Tuning a minibinder against a MarR family regulator

The target is a MarR family transcriptional regulator from a Bacillota bacterium: MFGIRTIHEEVLSVNSHAKELVAEAELVLREIAGIIKRRGRDILIDYPVTPPQFSALLALRKLKNPTMTQLCEYLSLASSTVTDLVDRMERNEMVERIRDAEDRRIIRLKITKQGLKVVEAVVEQRRIYLTEVFEDIDGETLQDLLRLLTLLRGKMQQHQEKLKESETN

The starting binder is: SILDKLIEMIENNEVDEDTEEYFDDLVKELSKDELRELKVFVYEYYMGEDGKGKGYDEAQKRRVLSILFPF

In silico complex, binder last:
Amino acid sequence: MFGIRTIHEEVLSVNSHAKELVAEAELVLREIAGIIKRRGRDILIDYPVTPPQFSALLALRKLKNPTMTQLCEYLSLASSTVTDLVDRMERNEMVERIRDAEDRRIIRLKITKQGLKVVEAVVEQRRIYLTEVFEDIDGETLQDLLRLLTLLRGKMQQHQEKLKESETN
Amino acid sequence: SILDKLIEMIENNEVDEDTEEYFDDLVKELSKDELRELKVFVYEYYMGEDGKGKGYDEAQKRRVLSILFPF
């Protein structure tokens, strides 16, 4: 009785501490995500693309010359909406339609050199921001931060893959 | 519905610095189909032809578009 109850109390104490750490981590992550999101929004003000257009440019790089159908699925948008988005971006020389090398009936979407310049410029502004944020952090601490953030990203990506396997998302 | 609430907030210019986190939290509760529907609505509302749908508040426009089309 007493030994079992003592062990039970230790397990409950460990679980309570872990719950407190998870609650704190959720808050910190939510706040960091918010700060980064708002900064990206402010950076984009000075560039000739809207958030939907910039999101599409990033998708084109990630998916590597997707079809219209693949882009629609990735962006979670209706076909008519993505068509309008792509038409606007093509008029602004950010995207071009090309034919698939092996099946000319297939149309793929390619980021242009100008579109790539915009993506690279925005990414550079994000790096400048982070350089300013890290100004007073020594190199050893920054390396530790990167290691821990990399670990967290890996865990979250692994969990995301499990969710995809068990449902449509 | 949560989707109706989000659309109402957008149309009433109620997505500001104080409500942004609440708005974003509600977006995360949407189903995949509801999220797609909201993204389509918002795209047409802000990126469609000039007029009432464009909205008066450029700050709200930037907030909402950035939330729904993250980068």

All structures and binding outcomes here are computed predictions, not measurements.

In round 1, does mutating the binder's valine 40 to glutamate and proline 70 to isoleucine strengthen or weaken the complex? It is predicted to weaken it, so the starting design remains the parent, the design on which new mutations are made. In helix 3, Val40 only grazes the target, whereas Glu40 hydrogen-bonds to target Thr81 and the Ala78 backbone. In the tail, Ile70 trades a faint touch on target Ser55 for packing against Pro51 and Phe54. However, binder Lys39, Met47 and Phe71 lose contacts, which may outweigh the gains.

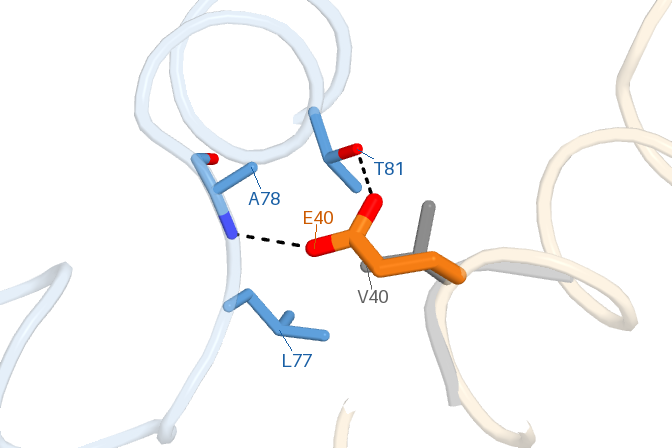
Valine 40 to glutamate near target Leu77, Ala78 and Thr81, with the old side chain gray, the new one orange and target residues blue. In every panel, a dashed line is a polar contact in that particular model; the text follows the consensus of the predictions, so the two can differ.

True or false: with serine 66 to leucine and phenylalanine 69 to tryptophan, the binder holds less tightly than the parent. True; predicted binding is far weaker, with no reliable placement on the target. The parent's Ser66, in helix 4, lies against target Arg41, and its Phe69 against target Pro51, Pro52 and Leu77. Both replacements are bulkier and may not fit.

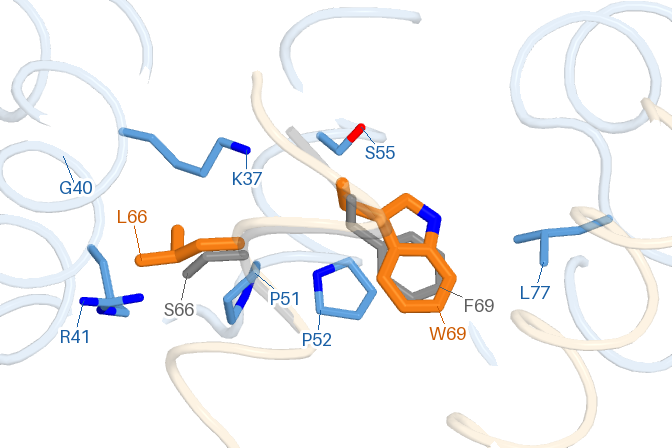
Serine 66 to leucine and phenylalanine 69 to tryptophan, overlaid on the parent's pose near target Arg41, Pro51, Pro52 and Leu77.

Claim: a variant with glutamate 44 to glutamine and phenylalanine 71 to leucine binds about as well as the parent. True or false? False; it is predicted to bind far worse, and its position is uncertain. Binder Glu44 has no lasting target contact, but the terminal Phe71 nestles among target Gly40, Leu44, Pro51, Phe54 and Arg126. Losing that ring is the likelier cause.

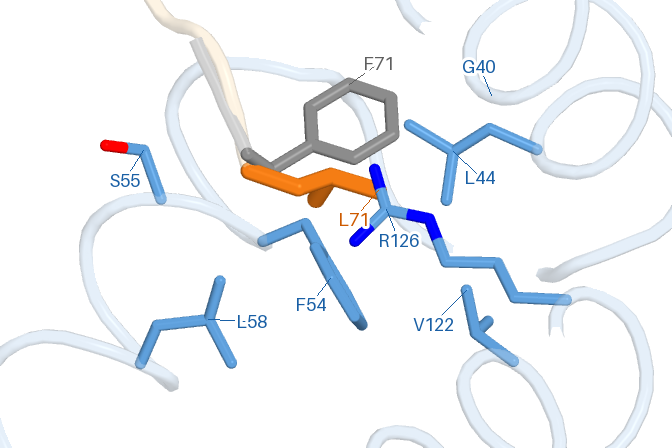
Phenylalanine 71 to leucine, overlaid on the parent's pose near target Gly40, Leu44, Phe54 and Arg126.

Is binding preserved with arginine 36 to histidine and glutamate 44 to histidine, both in helix 3? No, predicted binding is reduced. Arg36 rests on target Ser76 and Leu77; His36 hydrogen-bonds to the Ser76 backbone and reaches Ala78, while His44 gains a bond to target Thr81. Binder Phe71 stops packing against target Arg126, but the contacts offer no clear explanation.

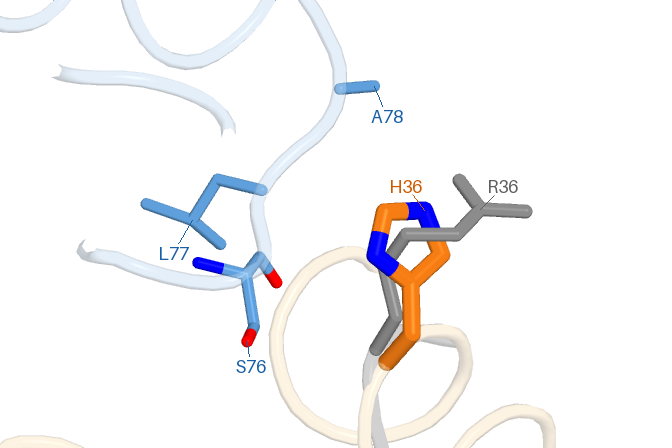
Arginine 36 to histidine beside target Ser76, Leu77 and Ala78.

Does mutating glutamate 21 to aspartate and arginine 63 to isoleucine strengthen or weaken the complex? It strengthens the modelled complex, and this variant becomes the parent. The salt bridge from position 21, in helix 2, moves from target Arg30 to Arg38. Arg63 put a positive charge beside target Arg41, so neutral Ile63 plausibly relieves repulsion. Binder Glu20 and Ile67 also gain contact with target Lys37, and Ser66 hydrogen-bonds to target Arg41. Either mutation could be responsible.

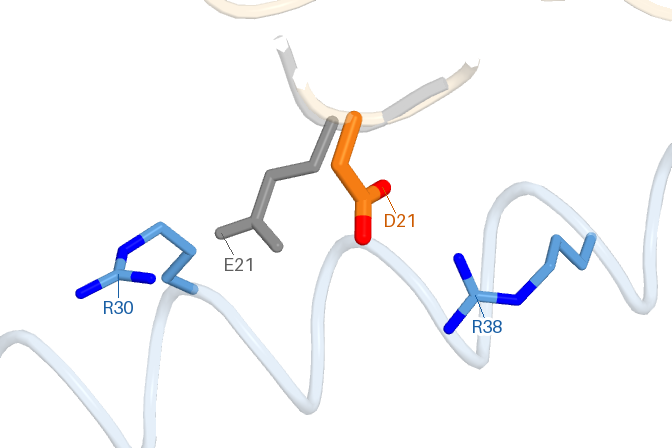
Glutamate 21 to aspartate with target Arg30 and Arg38.

True or false: aspartate 24 to asparagine with phenylalanine 71 to methionine gives looser binding than the parent's. True, far looser by prediction, and no dependable complex emerges. Asparagine lacks the charge for Asp24's salt bridge to target Lys37, and flexible methionine may be a poor substitute for the flat ring in the target's hydrophobic pocket.

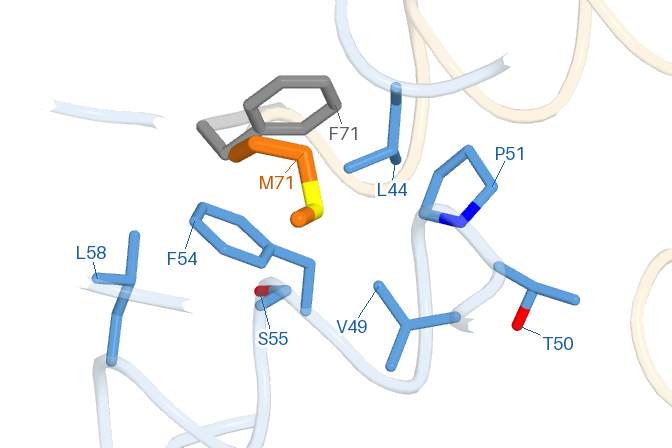
Phenylalanine 71 to methionine, overlaid on the parent's pose near target Leu44, Pro51 and Phe54.

Claim: glutamate 20 to glutamine with proline 70 to methionine leaves binding about equal. True or false? False; computed binding is much worse, with no trustworthy arrangement. Neutral glutamine cannot keep Glu20's salt bridges to target Lys37 and Arg41. Pro70 makes little contact, but its rigidity may position the neighbouring phenylalanines.

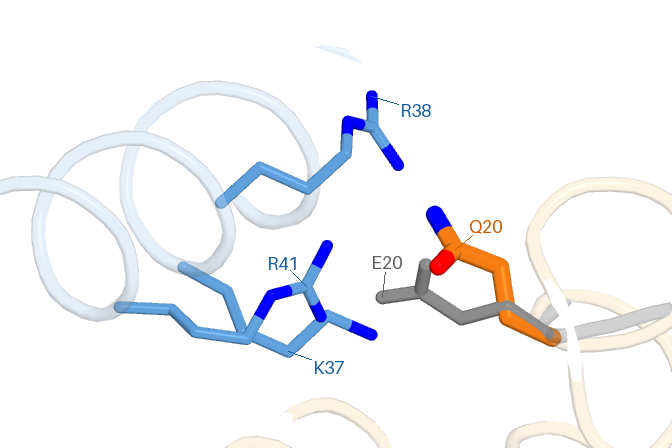
Glutamate 20 to glutamine, overlaid on the parent's pose near target Lys37, Arg38 and Arg41.

Is binding preserved with serine 66 to glutamate and phenylalanine 69 to leucine? No, it is predicted to fall sharply, leaving the binder's placement unresolved. Glutamate might seem a good partner for target Arg41, but it is longer than the serine bonded there, and leucine offers less surface to the target's prolines. As in round 2, the two positions change together and cannot be separated.

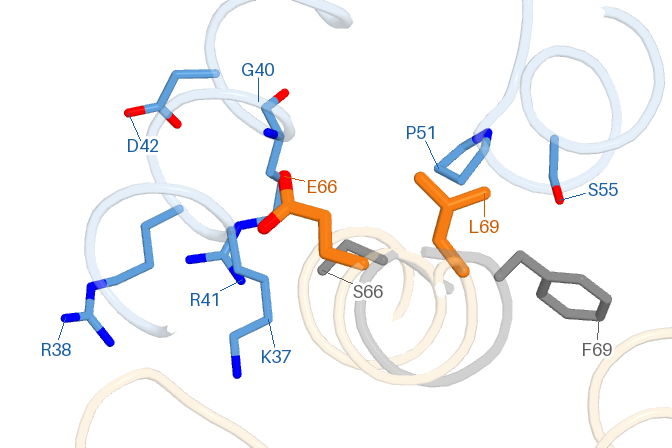
Serine 66 to glutamate and phenylalanine 69 to leucine, overlaid on the parent's pose near target Arg41, Pro51 and Ser55.

Does mutating lysine 39 to isoleucine and valine 40 to isoleucine strengthen or weaken the complex? It greatly weakens it in the prediction, which finds no convincing fit. Lys39 lies along target Leu77 and hydrogen-bonds to the Leu75 backbone, a bond isoleucine's side chain cannot make. Ile40 also adds nonpolar bulk near target Thr81.

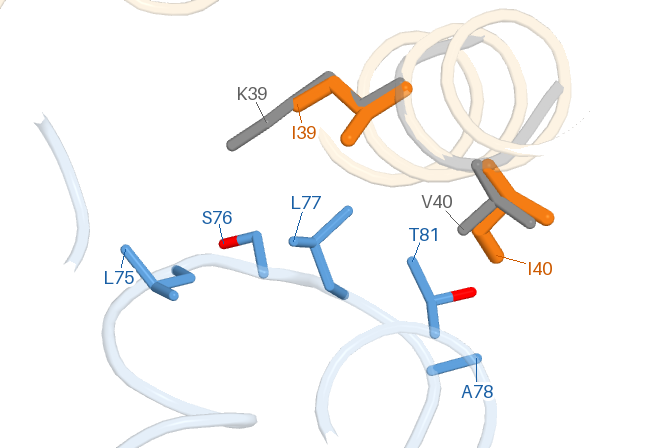
Lysine 39 and valine 40 to isoleucine, overlaid on the parent's pose near target Leu75, Leu77 and Thr81.

True or false: aspartate 24 to glutamate with tyrosine 43 to methionine binds less tightly than the parent. True; expected binding is far weaker, and the docking is unreliable. Glu24 keeps the charge that faces target Lys37, so suspicion falls more on position 43. There, tyrosine packs against target Pro52, Thr81, Asp84 and Leu85 and hydrogen-bonds to the last two; methionine has neither its ring nor its hydroxyl.

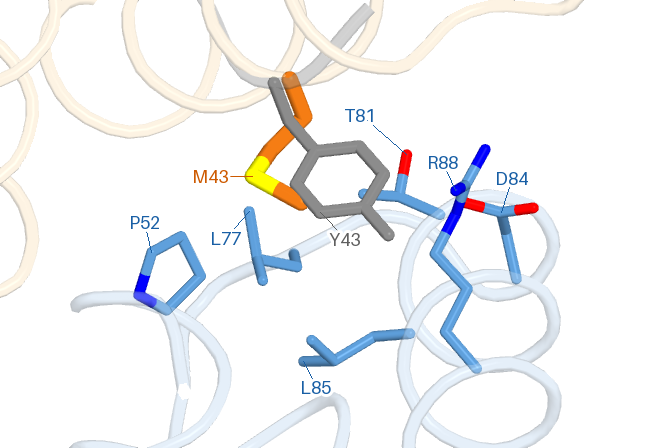
Tyrosine 43 to methionine, overlaid on the parent's pose near target Pro52, Thr81, Asp84 and Leu85.

Claim: methionine 47 to phenylalanine with arginine 62 to methionine binds about as well as the parent. True or false? False; it is predicted to bind better and becomes the new parent. Phe47 keeps methionine's contacts with target Thr50 and Arg88. Met62, in helix 4, retains packing on target Arg41 and Ile45 and adds Pro51. An uncharged chain plausibly suits this hydrophobic patch beside an arginine. Binder Pro70 gains a backbone bond to target Ser55, though Ser66 loses its bond to target Arg41.

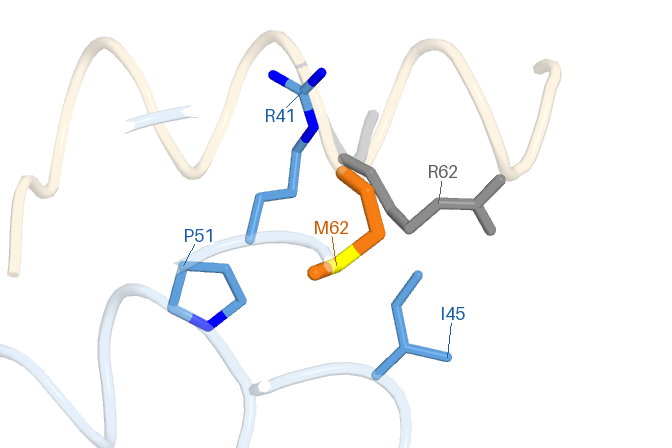
Arginine 62 to methionine among target Arg41, Ile45 and Pro51.

Is binding preserved with arginine 36 to tyrosine and isoleucine 67 to serine? No, modelled binding drops. Tyr36 extends contact from target Ser76 to Leu77 and Ala78, while Ser67 swaps isoleucine's packing on target Lys37 for a hydrogen bond. An exposed hydrogen bond competes with water and may not repay the lost packing.

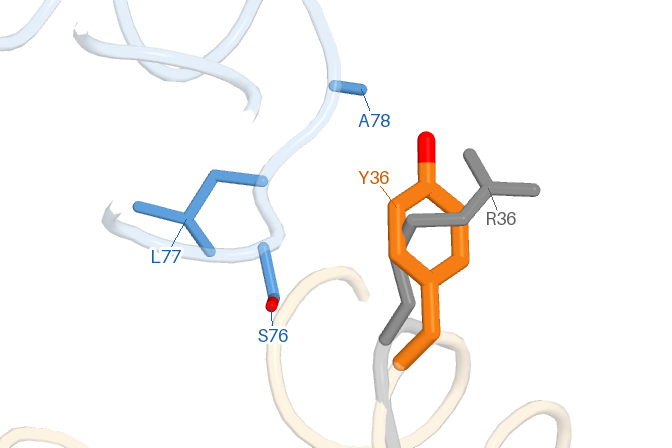
Arginine 36 to tyrosine beside target Ser76, Leu77 and Ala78.

Does mutating glutamate 20 to alanine and phenylalanine 71 to tryptophan strengthen or weaken the complex? It is predicted to weaken it. Ala20 gives up contact with target Arg38 and Arg41, although binder Glu17 takes over the Arg41 salt bridge. Trp71 stays in the pocket and reaches target Val122 but leaves Pro51. Binder Pro70 loses its bond to target Ser55, and binder Lys28 approaches the like-charged target Lys37. The larger ring may displace the tail.

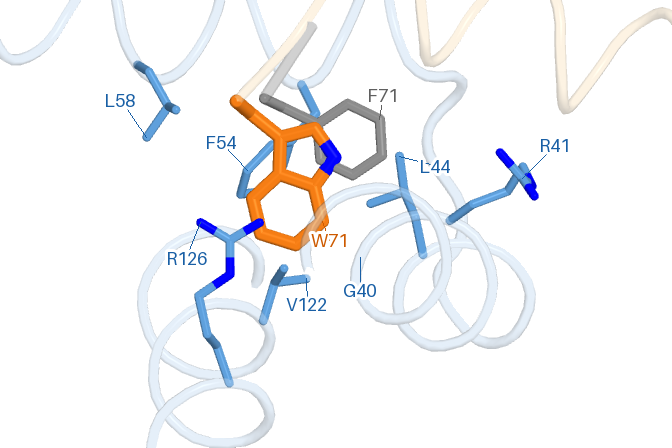
Phenylalanine 71 to tryptophan among target Gly40, Leu44, Phe54, Val122 and Arg126.

True or false: aspartate 21 to tyrosine with valine 40 to histidine binds less tightly than the parent. True, according to the prediction. Tyr21 lies against target Gly34 and Arg38 but forfeits the salt bridge to Arg38. His40 gains a hydrogen bond to target Thr81, apparently too little to compensate.

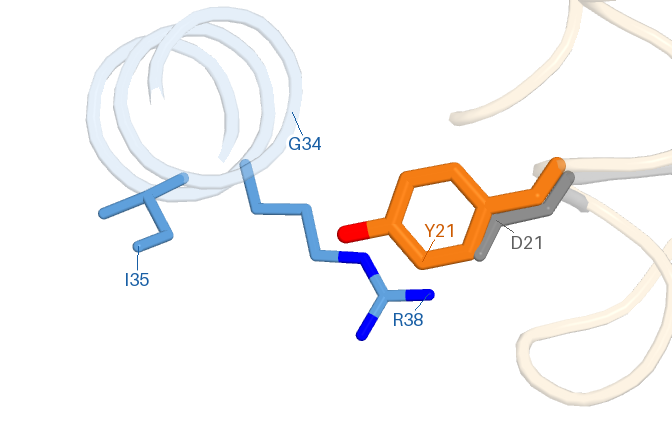
Aspartate 21 to tyrosine near target Gly34, Ile35 and Arg38.

Claim: valine 40 to arginine with phenylalanine 47 to methionine leaves binding about equal. True or false? False; computed binding is worse. Arg40 merely brushes target Ser80 and Thr81, and Met47 has the same partners as Phe47, target Thr50 and Arg88. The contacts do not account for the decline.

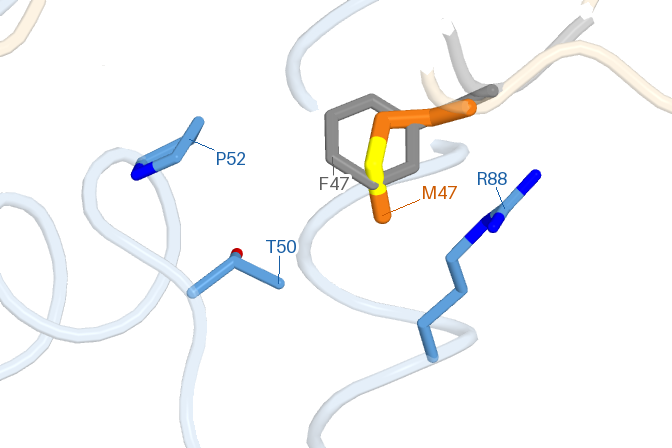
Phenylalanine 47 to methionine near target Thr50, Pro52 and Arg88.

Is binding preserved with aspartate 24 to asparagine and arginine 36 to glutamine? No, predicted binding is reduced. Gln36 adds target Leu77 to its Ser76 contact, but Asn24 loses the salt bridge to target Lys37, a plausible cost. Since a bound structure survives here, the collapse in round 6 may owe more to Met71, though the parents differ.

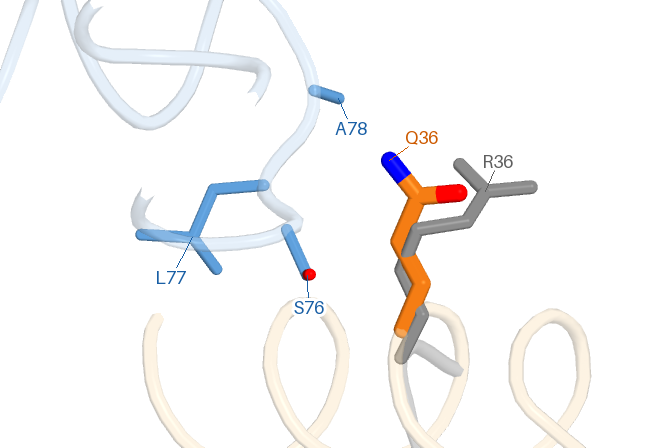
Arginine 36 to glutamine beside target Ser76, Leu77 and Ala78.

Does mutating phenylalanine 47 to tyrosine and proline 70 to leucine strengthen or weaken the complex? It weakens the modelled complex greatly. Tyr47 keeps the same contacts, but Leu70 loses the backbone bond to target Ser55 and only skims Leu44 and Phe54. Binder Phe71 slips from target Gly40 and Arg41, and Lys39 loses its bond to target Leu75. This fits the idea that proline organizes the tail.

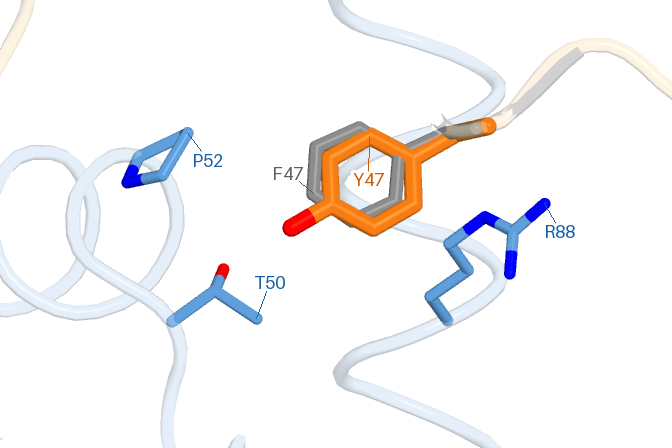
Phenylalanine 47 to tyrosine near target Thr50, Pro52 and Arg88.

True or false: tyrosine 43 to phenylalanine with isoleucine 63 to arginine binds less tightly than the parent. True, and by a wide predicted margin. Without the hydroxyl, Phe43 loses the hydrogen bonds to target Asp84 and Leu85, and it also leaves Pro52. Arg63 restores a positive charge beside target Arg41. Both mutations probably hurt.

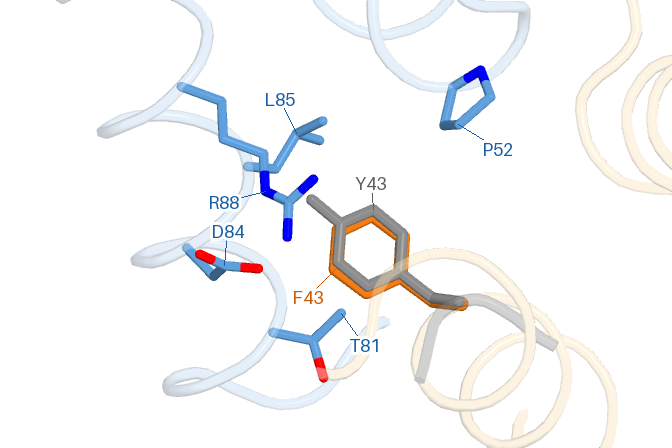
Tyrosine 43 to phenylalanine among target Pro52, Thr81, Asp84 and Leu85.

Claim: valine 40 to asparagine with valine 42 to alanine binds about as well as the parent. True or false? False; it is predicted to bind better and replaces the parent. Where Val40 hardly made contact, Asn40 packs against target Leu77 and Ala78 and hydrogen-bonds to Thr81 and the Ala78 backbone. A compact, neutral amide may suit this spot. Yet Glu40 bonded to the same residues in a poorer variant, and Ala42, which like Val42 has no steady target contact, could contribute indirectly.

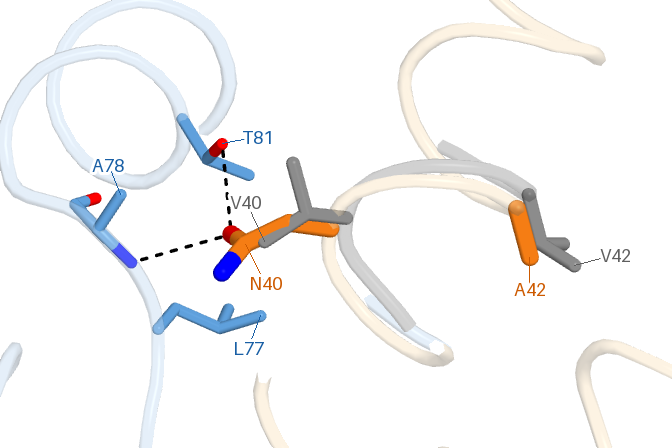
Valine 40 to asparagine and valine 42 to alanine near target Leu77, Ala78 and Thr81.

This last variant is the best overall, with a confidently modelled interface and far better predicted binding than the start. It carries Asp21, Asn40, Ala42, Phe47, Met62 and Ile63: SILDKLIEMIENNEVDEDTEDYFDDLVKELSKDELRELKNFAYEYYFGEDGKGKGYDEAQKMIVLSILFPF

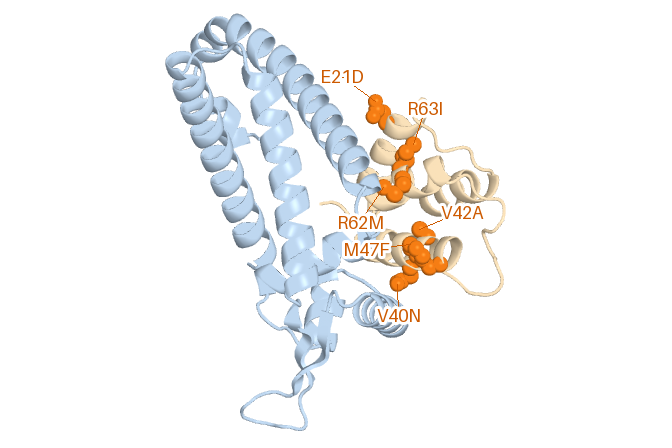
The final complex, with the target pale blue, the binder pale orange and side chains that differ from the start as orange spheres.

Because mutations came in pairs, preferences at single positions are inferences. Facing the target's basic Lys37, Arg38 and Arg41, the predictions favor acidic residues at binder positions 20, 21 and 24, and uncharged, hydrophobic ones at 62 and 63. They favor an intact Phe69, Pro70 and Phe71 tail over the target's hydrophobic surface around Leu44, Pro51, Pro52 and Phe54, with small Ser66 and nonpolar Leu65 and Ile67 leading into it. Along helix 3, they favor Arg36, Lys39 and Asn40 against the target's Leu75 to Thr81 stretch, Tyr43 with its hydroxyl at target Asp84 and Leu85, and Phe47 by target Thr50 and Arg88. They argue against placing positive charge beside target Arg41, neutralizing the helix 2 acids, replacing the tail's proline or resizing its rings, and assuming that added contacts alone make a better binder.